Designing a minibinder against futalosine hydrolase

The binder covers a patch of futalosine hydrolase made of one helix face and the loops beside it, a surface rich in polar and charged side chains. The binder has 87 residues and meets this patch with its second and third helices. All structures and outcomes here come from comparing computed models, and none is measured.

Target sequence: MNVLIVSATTQEVQTDYPHLVTGVGMVATAIAVSKLLTEKHYDLVVNAGIAGSFNRSIPIGSVVEVVQDQFSEIGAQDGSQFLSPIEMGLDVTTVVEMSAKTNLPTVRGITVNTVHGDDKAISQIVHRLNPQVESMEGAACMLACQHAGVPCLQLRAISNYVEKRNKSNWDIPLAIQNLNKELTKFLAEL

Starting binder sequence: GEERRRRLLERFRALIEELRPLAERMAASGNPTDAERDEAFAIIIAAYDAYDEGFPDATPEQKAEFERLYDELGELVRLLQALLNAR

Predicted complex (target, then binder):
Amino acid sequence: MNVLIVSATTQEVQTDYPHLVTGVGMVATAIAVSKLLTEKHYDLVVNAGIAGSFNRSIPIGSVVEVVQDQFSEIGAQDGSQFLSPIEMGLDVTTVVEMSAKTNLPTVRGITVNTVHGDDKAISQIVHRLNPQVESMEGAACMLACQHAGVPCLQLRAISNYVEKRNKSNWDIPLAIQNLNKELTKFLAEL
Amino acid sequence: GEERRRRLLERFRALIEELRPLAERMAASGNPTDAERDEAFAIIIAAYDAYDEGFPDATPEQKAEFERLYDELGELVRLLQALLNAR
């Protein structure tokens, strides 16, 4: 089985498997993953990284499988309202789904260019989409894999809660440690 | 003026007082309707707008009250988020 590990940064993943470091953000991720998948054959892509959680029931350091992710920012503002592509009559793929591949808790994510840190904006996105986690790459990696016909596993370790910026609650080292523990476990069982 | 500053603070307070019983009722039921959810979020957004409009020009005493009320709003928002996350 040919497995590719994808992360935004070198710091997030320690692996002996083939490893693509895309850079942060959905554009860098979509370009790098799509390009590599046209050049080399893989049976599975594992997108591994950290994420913020909207769900206080998910402890910091938890590792979750993201089975649905979406480009929450694609749409239009109309005063205080957000119009989705569907509401605008546009045929745009904004939601990507993959079947669960682990025994980890499964969640729904959003993928953003700007992580949330404003209380009003957080309430608006919770009202509109009720997301559980937020990353800057997840939907882009999943979409690139969907386009190439390659299964994608997205693993995210919770480094922080999505709130007005409060770094005292962040624990990136714990999230990375647990991410790599779960990634190693998954790969050993293939 | 001072009259405008007082009205903006009073509006912020009133929105929080409106939200509190709705949020508590939704939490007690454990199964809020879509209409209750939409109403609660409309009040939350209006409250954040009232804060943004009133806080910058408020007197120091009024700013202290805005901050106290903002903390109360945050508690209600977290209660609602926890309820919605459980669904």
């Amino acid at each position: 089985m040919n497995v590719l590990i994808v992360s935004a940064t070198t710091q997030e993943v320690q692996t002996d498997y083939p490893h693509l470091v895309t850079g942060v953000g959905m554009v860098a991720t979509a370009i790098a993953v799509s390009k590599l998948l046209t050049e080399k054959h893989y049976d599975l892509v594992v997108n591994a990284g950290i994420a913020g959680s909207f769900n206080r029931s998910i402890p910091i350091g938890s590792v979750v499988e993201v089975v649905q992710d979406q480009f929450s920012e694609i749409g239009a503002q109309d005063g205080s309202q957000f119009l989705s592509p569907i509401e605008m009559g546009l045929d745009v793929t904004t939601v990507v789904e993959m079947s669960a591949k682990t025994n980890l808790p499964t969640v729904r994510g959003i993928t953003v260019n700007t992580v949330h840190g404003d209380d009003k904006a957080i309430s608006q996105i919770v009202h509109r989409l009720n997301p559980q986690v937020e990353s800057m790459e997840g939907a882009a990696c999943m979409l690139a894999c969907q386009h190439a016909g390659v299964p994608c596993l997205q693993l995210r370790a919770i480094s922080n809660y999505v709130e007005k910026r409060n770094k005292s609650n962040w624990d990136i080292p714990l999230a990375i440690q647990n991410l790599n523990k779960e990634l190693t476990k998954f790969l050993a069982e293939l | 003026g001072e009259e405008r500053r007082r009205r903006l603070l009073e509006r912020f307070r009133a929105l929080i007082e409106e939200l509190r019983p709705l949020a508590e009722r939704m939490a007690a039921s454990g199964n809020p309707t879509d209409a209750e959810r939409d109403e609660a979020f409309a009040i939350i957004i209006a409250a954040y707008d009232a804060y943004d409009e009133g806080f910058p020009d408020a007197t120091p005493e009024q700013k202290a009250e805005f901050e106290r009320l903002y903390d109360e709003l945050g508690e209600l928002v977290r209660l609602l988020q926890a309820l919605l996350n459980a669904r």

On the target, the helix face runs from Asp119 to His127, and the loops supply Asn55, Arg56 and Asn130 to Gln132. Every mutation is in the binder, and each trial is made from, and compared with, the best design so far.

1. Arg37 to Asn and Tyr48 to Glu alter the second helix. Arg37 rests on the target's His127 and hydrogen-bonds to its backbone, while Tyr48 lies against the target's Asp119 and Lys120. The complex is predicted to be far looser, so the starting design stays. The variant has no reliable placement. Glu48 may be repelled by Asp119, but either mutation could be responsible.

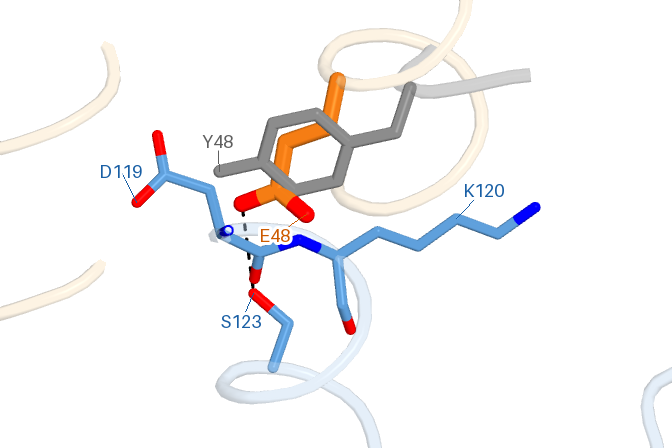
Tyr48 to Glu, with the old side chain in gray, the new one in orange, and target residues Asp119, Lys120 and Ser123 in blue. In every panel, a dashed line is a polar contact in that particular model; some don't hold up in repeat predictions, and the text doesn't count them.

2. Phe41 to His comes with Tyr48 to Asp. Phe41 sits against the target's Ser123 and His127, further along the helix that Tyr48 covers. The variant is predicted to engage the target far less strongly and is dropped. Its contacts are uncertain, though again an acid replaces a ring beside the target's Asp119.

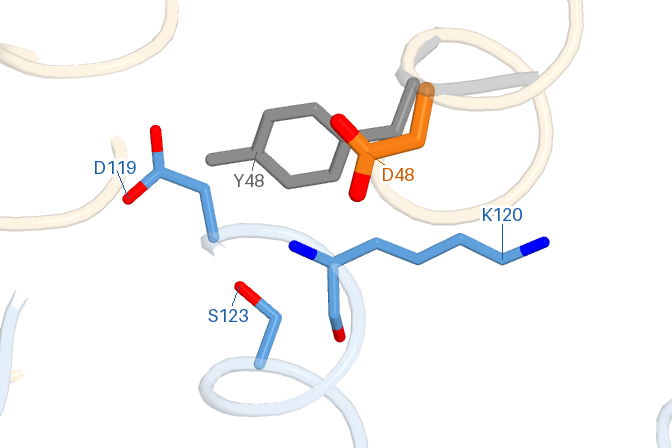
Tyr48 to Asp, overlaid on the earlier design's pose, with target residues Asp119, Lys120 and Ser123.

3. Arg37 to Phe and Phe41 to Arg exchange side chains that both touch the target's His127. The swap is expected to leave a much weaker binder and is not kept. No dependable arrangement emerges, which suggests that the ring and the charge are not interchangeable here.

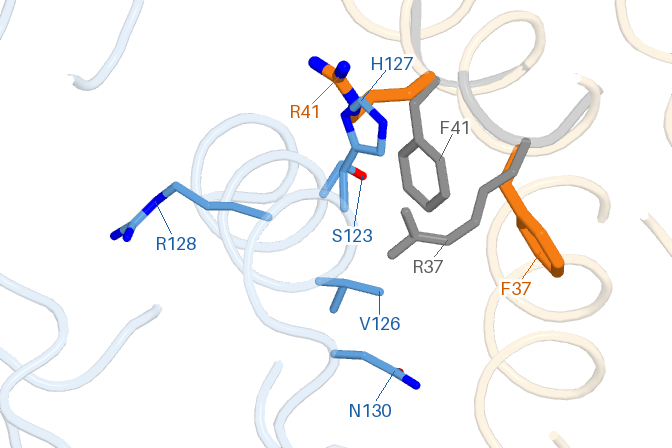
Phe41 to Arg and Arg37 to Phe, overlaid on the earlier pose, with target residues Ser123, Val126, His127, Arg128 and Asn130.

4. Tyr48 to Glu is paired with Leu84 to Ser. Tyr48 covers the target's Asp119 and Lys120, whereas Leu84, on the third helix, only grazes the target's Asn130. The prediction flags a large affinity loss, and the pair is discarded. The binder cannot be placed with confidence. Since Leu84 touches so little, suspicion falls mainly on position 48.

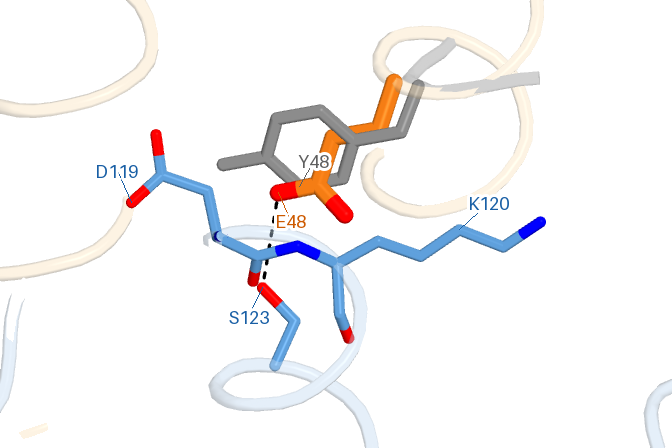
Tyr48 to Glu beside target residues Asp119, Lys120 and Ser123.

5. Phe41 to Arg accompanies Glu67 to Lys. Phe41 leans on the target's Ser123 and His127, while Glu67 has no lasting contact. In the model, the binder appears far worse at binding, so neither is kept. Its position is unresolved, but a long, charged side chain plausibly substitutes poorly for the flat ring at 41.

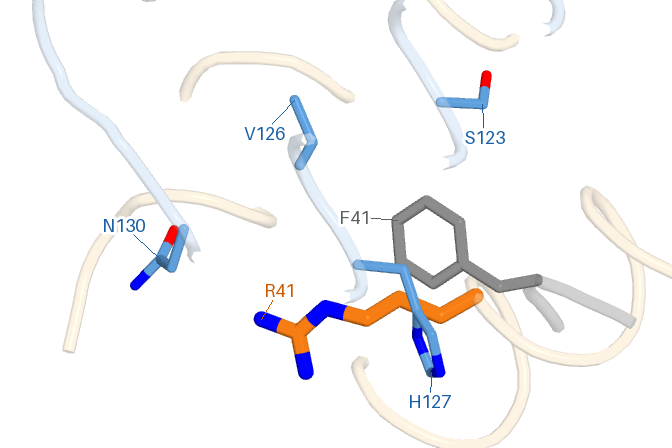
Phe41 to Arg with target residues Ser123, Val126, His127 and Asn130.

6. Phe41 to Gln and Ile45 to Asp make two nonpolar positions polar. On the target, Phe41 touches Ser123 and His127, and Ile45 touches Lys120 and Gln124. The complex is predicted to form far less readily, and the starting design stands. No trustworthy contacts emerge. Lost nonpolar packing is a reasonable guess, since even polar target residues offer carbon surfaces to cover.

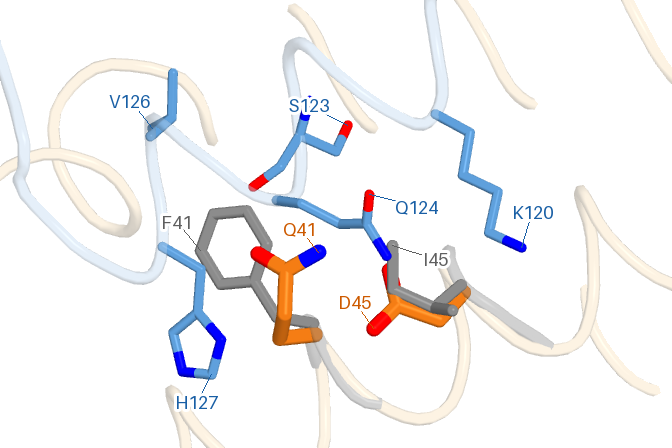
Ile45 to Asp and Phe41 to Gln, overlaid on the earlier pose, with target residues Lys120, Ser123, Gln124, Val126 and His127.

7. Phe41 to Leu and Tyr48 to Asp replace the rings lying near the target's His127 and Asp119, respectively. The modelled complex is likely far looser, and the variant is set aside. It finds no clear seat on the target. Keeping position 41 nonpolar is apparently not enough when position 48 is acidic, although Leu41 may carry its own cost.

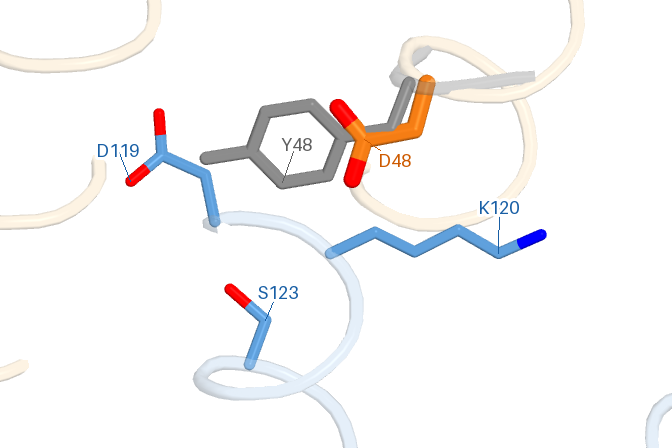
Tyr48 to Asp, overlaid on the earlier pose, with target residues Asp119, Lys120 and Ser123.

8. Gly74 to Leu and Leu84 to Arg change the third helix. Gly74 has no steady partner, and Leu84 just brushes the target's Asn130. This variant is predicted to engage the target more strongly and becomes the best design so far. Leu74 reaches the target's Asp119, while Arg84 lies along Asn130 and hydrogen-bonds to the target backbone at Val126 and His127. The binder's Tyr48 gains packing and a hydrogen bond with the target's Ser123, and the binder's Arg37 loses its backbone bond to His127. Arginine suits the exposed carbonyls at a helix end, and leucine favors a helix more than glycine does, so either may help.

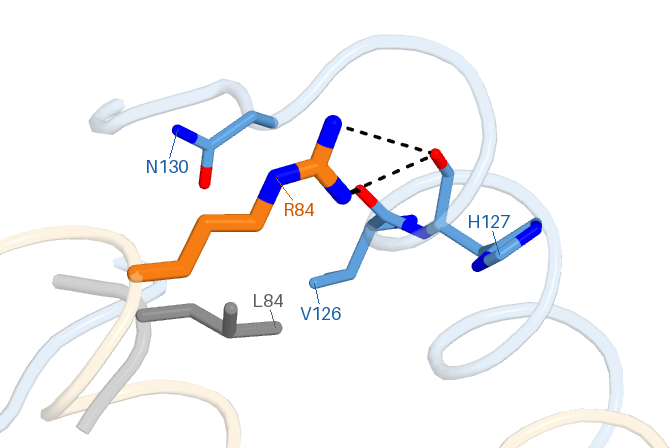
Leu84 to Arg with target residues Val126, His127 and Asn130.

9. Phe41 to Gln is combined with Arg84 to Leu. Phe41 now rests on the target's Gln124 and His127, and Arg84 holds the backbone at the end of that helix. These mutations are expected to leave a weaker binder and are dropped. Gln41 touches His127 and hydrogen-bonds to the target's Ser123, which the binder's Tyr48 releases. Leu84 only skims the target's Val126 and Asn130, while the binder's Ile45 regains Gln124. The new contacts seem not to repay those lost.

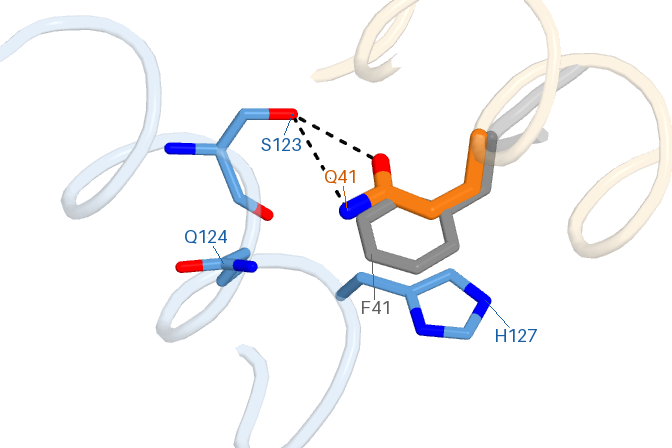
Phe41 to Gln with target residues Ser123, Gln124 and His127.

10. Arg78 to Tyr and Gln81 to Val lie on the third helix. Arg78 sits near the target's Arg56, also positive, and Gln81 touches the target's Val126. The prediction flags an affinity gain, and both are carried forward. Tyr78 lies against Arg56 and hydrogen-bonds to it, Val81 meets the target's Asn55, and the binder's Asn85 picks up the target's Gln132. Relief of charge repulsion is a likely contributor, though the valine's share is unknown.

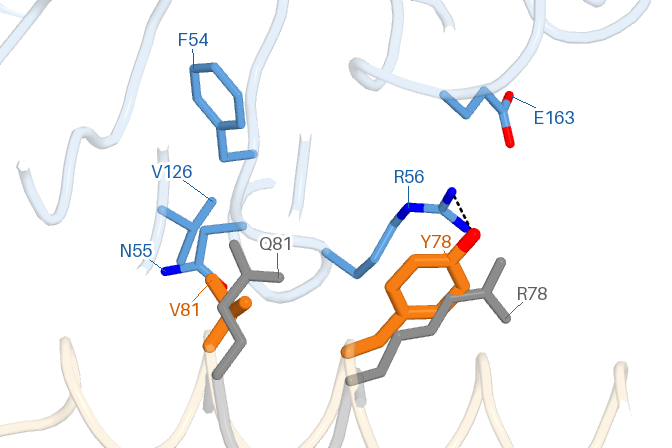
Gln81 to Val and Arg78 to Tyr with target residues Phe54, Asn55, Arg56, Val126 and Glu163.

11. Asp38 to Ile and Phe41 to Arg both adjoin the target's His127, to which Asp38 hydrogen-bonds and against which Phe41 lies. In the model, the binder appears far worse at binding, so the trial 10 design stays. No convincing placement is found. Arg41 has now fared badly with three different partner mutations, which implicates it without clearing Ile38.

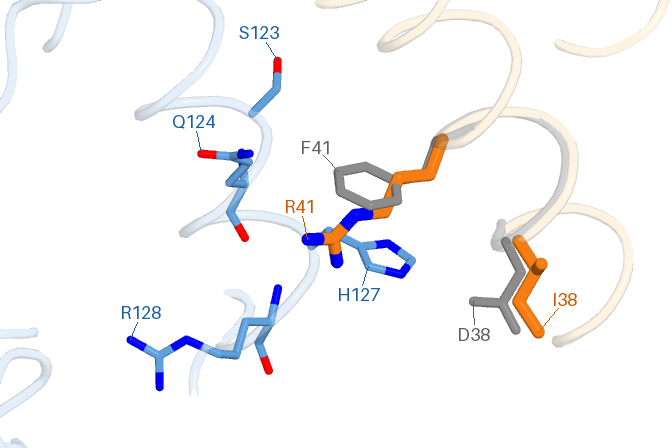
Phe41 to Arg and Asp38 to Ile, overlaid on the earlier pose, with target residues Ser123, Gln124, His127 and Arg128.

12. Tyr78 to His comes with Asn85 to Ser. Tyr78 engages the target's Arg56, while Asn85 now hydrogen-bonds to the target's Arg108 and Asn130 and touches Gln132. The complex is predicted to form about as readily, and the best design so far is unchanged. His78 still lies against Arg56, Ser85 bonds to the target's Asn55, and the binder's Arg84 adds a bond to Asn130. These new hydrogen bonds may offset those given up.

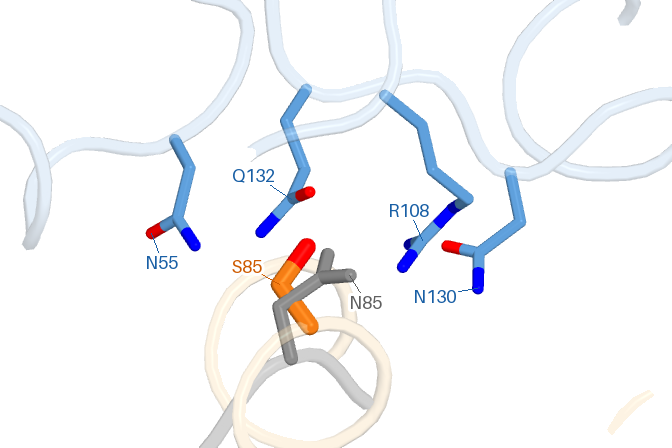
Asn85 to Ser with target residues Asn55, Arg108, Asn130 and Gln132.

13. Phe41 to Lys is paired with Asp49 to Gln. Phe41 covers the target's Gln124 and His127, and Asp49 forms a salt bridge with the target's Lys120. The predicted complex is far looser, and the pair is rejected. Its geometry is too uncertain to read. Lysine may share arginine's difficulty at 41, and losing the salt bridge could add to it.

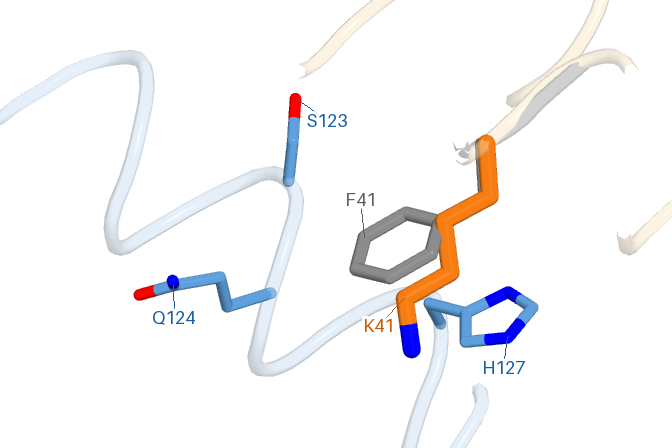
Phe41 to Lys, overlaid on the earlier pose, with target residues Ser123, Gln124 and His127.

14. Glu36 to Gln, Phe41 to His and Asn85 to Gln arrive together. Glu36 has no persistent contact, Phe41 lies on the target's Gln124 and His127, and Asn85 meets the target's Arg108, Asn130 and Gln132. The variant is predicted to engage the target more strongly and becomes the best design so far. Gln36 likewise finds no steady partner, and His41 preserves the ring's contacts. Gln85 gives up Arg108, keeps Asn130 and Gln132, and adds hydrogen bonds to the target's Asn55 and the backbone of Pro131. Its longer reach may explain the gain, though no mutation is isolated. The tolerance of His41 also points to Asp48 as the trouble in trial 2.

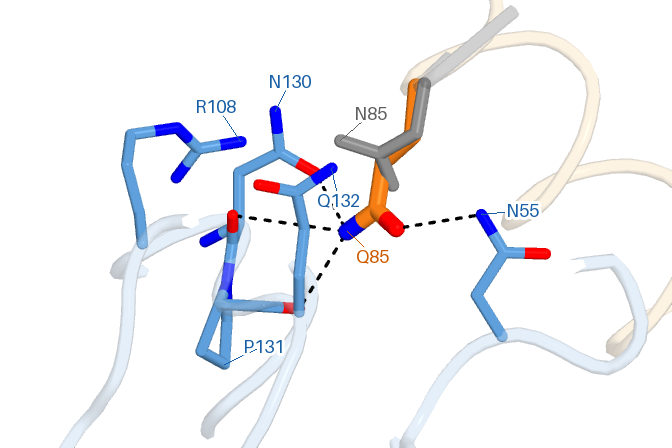
Asn85 to Gln with target residues Asn55, Arg108, Asn130, Pro131 and Gln132.

15. Tyr78 to His joins Arg84 to Phe. Tyr78 bonds to the target's Arg56, and Arg84 to the target backbone at Val126 and His127. The swap is expected to leave about as good a binder and is not adopted. His78 keeps both packing and hydrogen bonding with Arg56. Phe84 makes no stable contact, but the binder's Arg37 takes over the backbone bonds and touches His127, which may compensate.

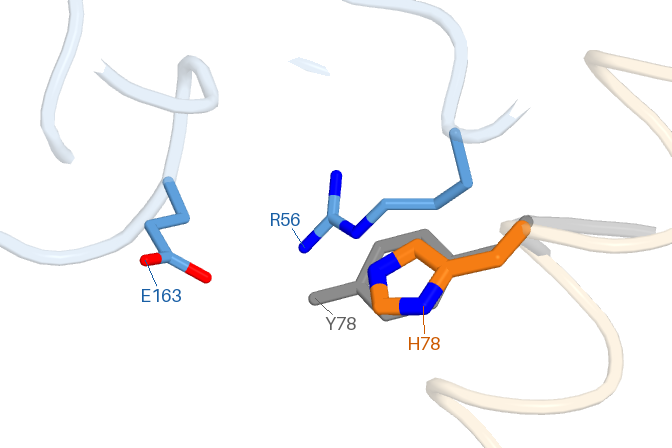
Tyr78 to His with target residues Arg56 and Glu163.

The best design overall comes from trial 14. It carries Glu36 to Gln, Phe41 to His, Gly74 to Leu, Arg78 to Tyr, Gln81 to Val, Leu84 to Arg and Asn85 to Gln. It is predicted to bind far better than the starting design, with a confidently modelled interface.

Final binder sequence: GEERRRRLLERFRALIEELRPLAERMAASGNPTDAQRDEAHAIIIAAYDAYDEGFPDATPEQKAEFERLYDELLELVYLLVALRQAR

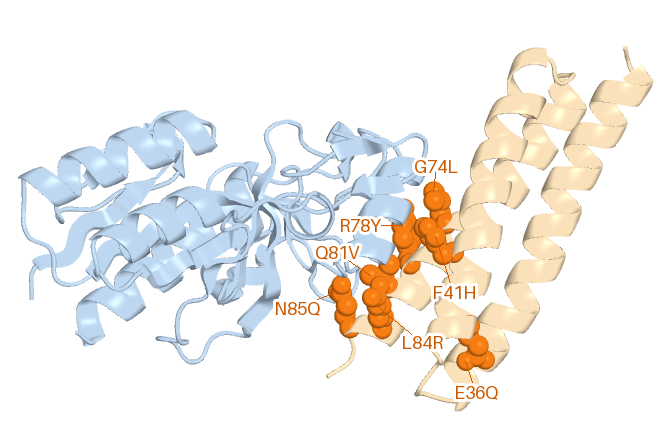
The whole final complex, with the target in pale blue, the binder in pale orange and side chains that differ from the start as orange spheres.

Along the target helix, the predictions favor a ring at binder position 41, Phe or His, against Gln124 and His127, and the binder's Tyr48 across Asp119, Lys120 and Ser123. Around these, the binder retains Ile45 and Asp49 on the target's Lys120, and hydrogen bonds from Asp38 to the target's His127 and from Tyr70 to the target's Asp119. Leu74 is kept too, though it has no steady contact in the final model.

At the end of the target helix, they favor a binder arginine bonding to the backbone, from position 84 or apparently 37. Against the target loops, they favor Tyr or His at binder position 78 beside Arg56, a compact valine at 81 beside Asn55, and a glutamine at 85 bridging Asn55, Asn130 and Pro131.

They disfavor acids at binder positions 45 and 48, Arg or Lys at 41, and a positive charge at 78. Because every mutation was tried alongside another, each of these preferences remains an inference.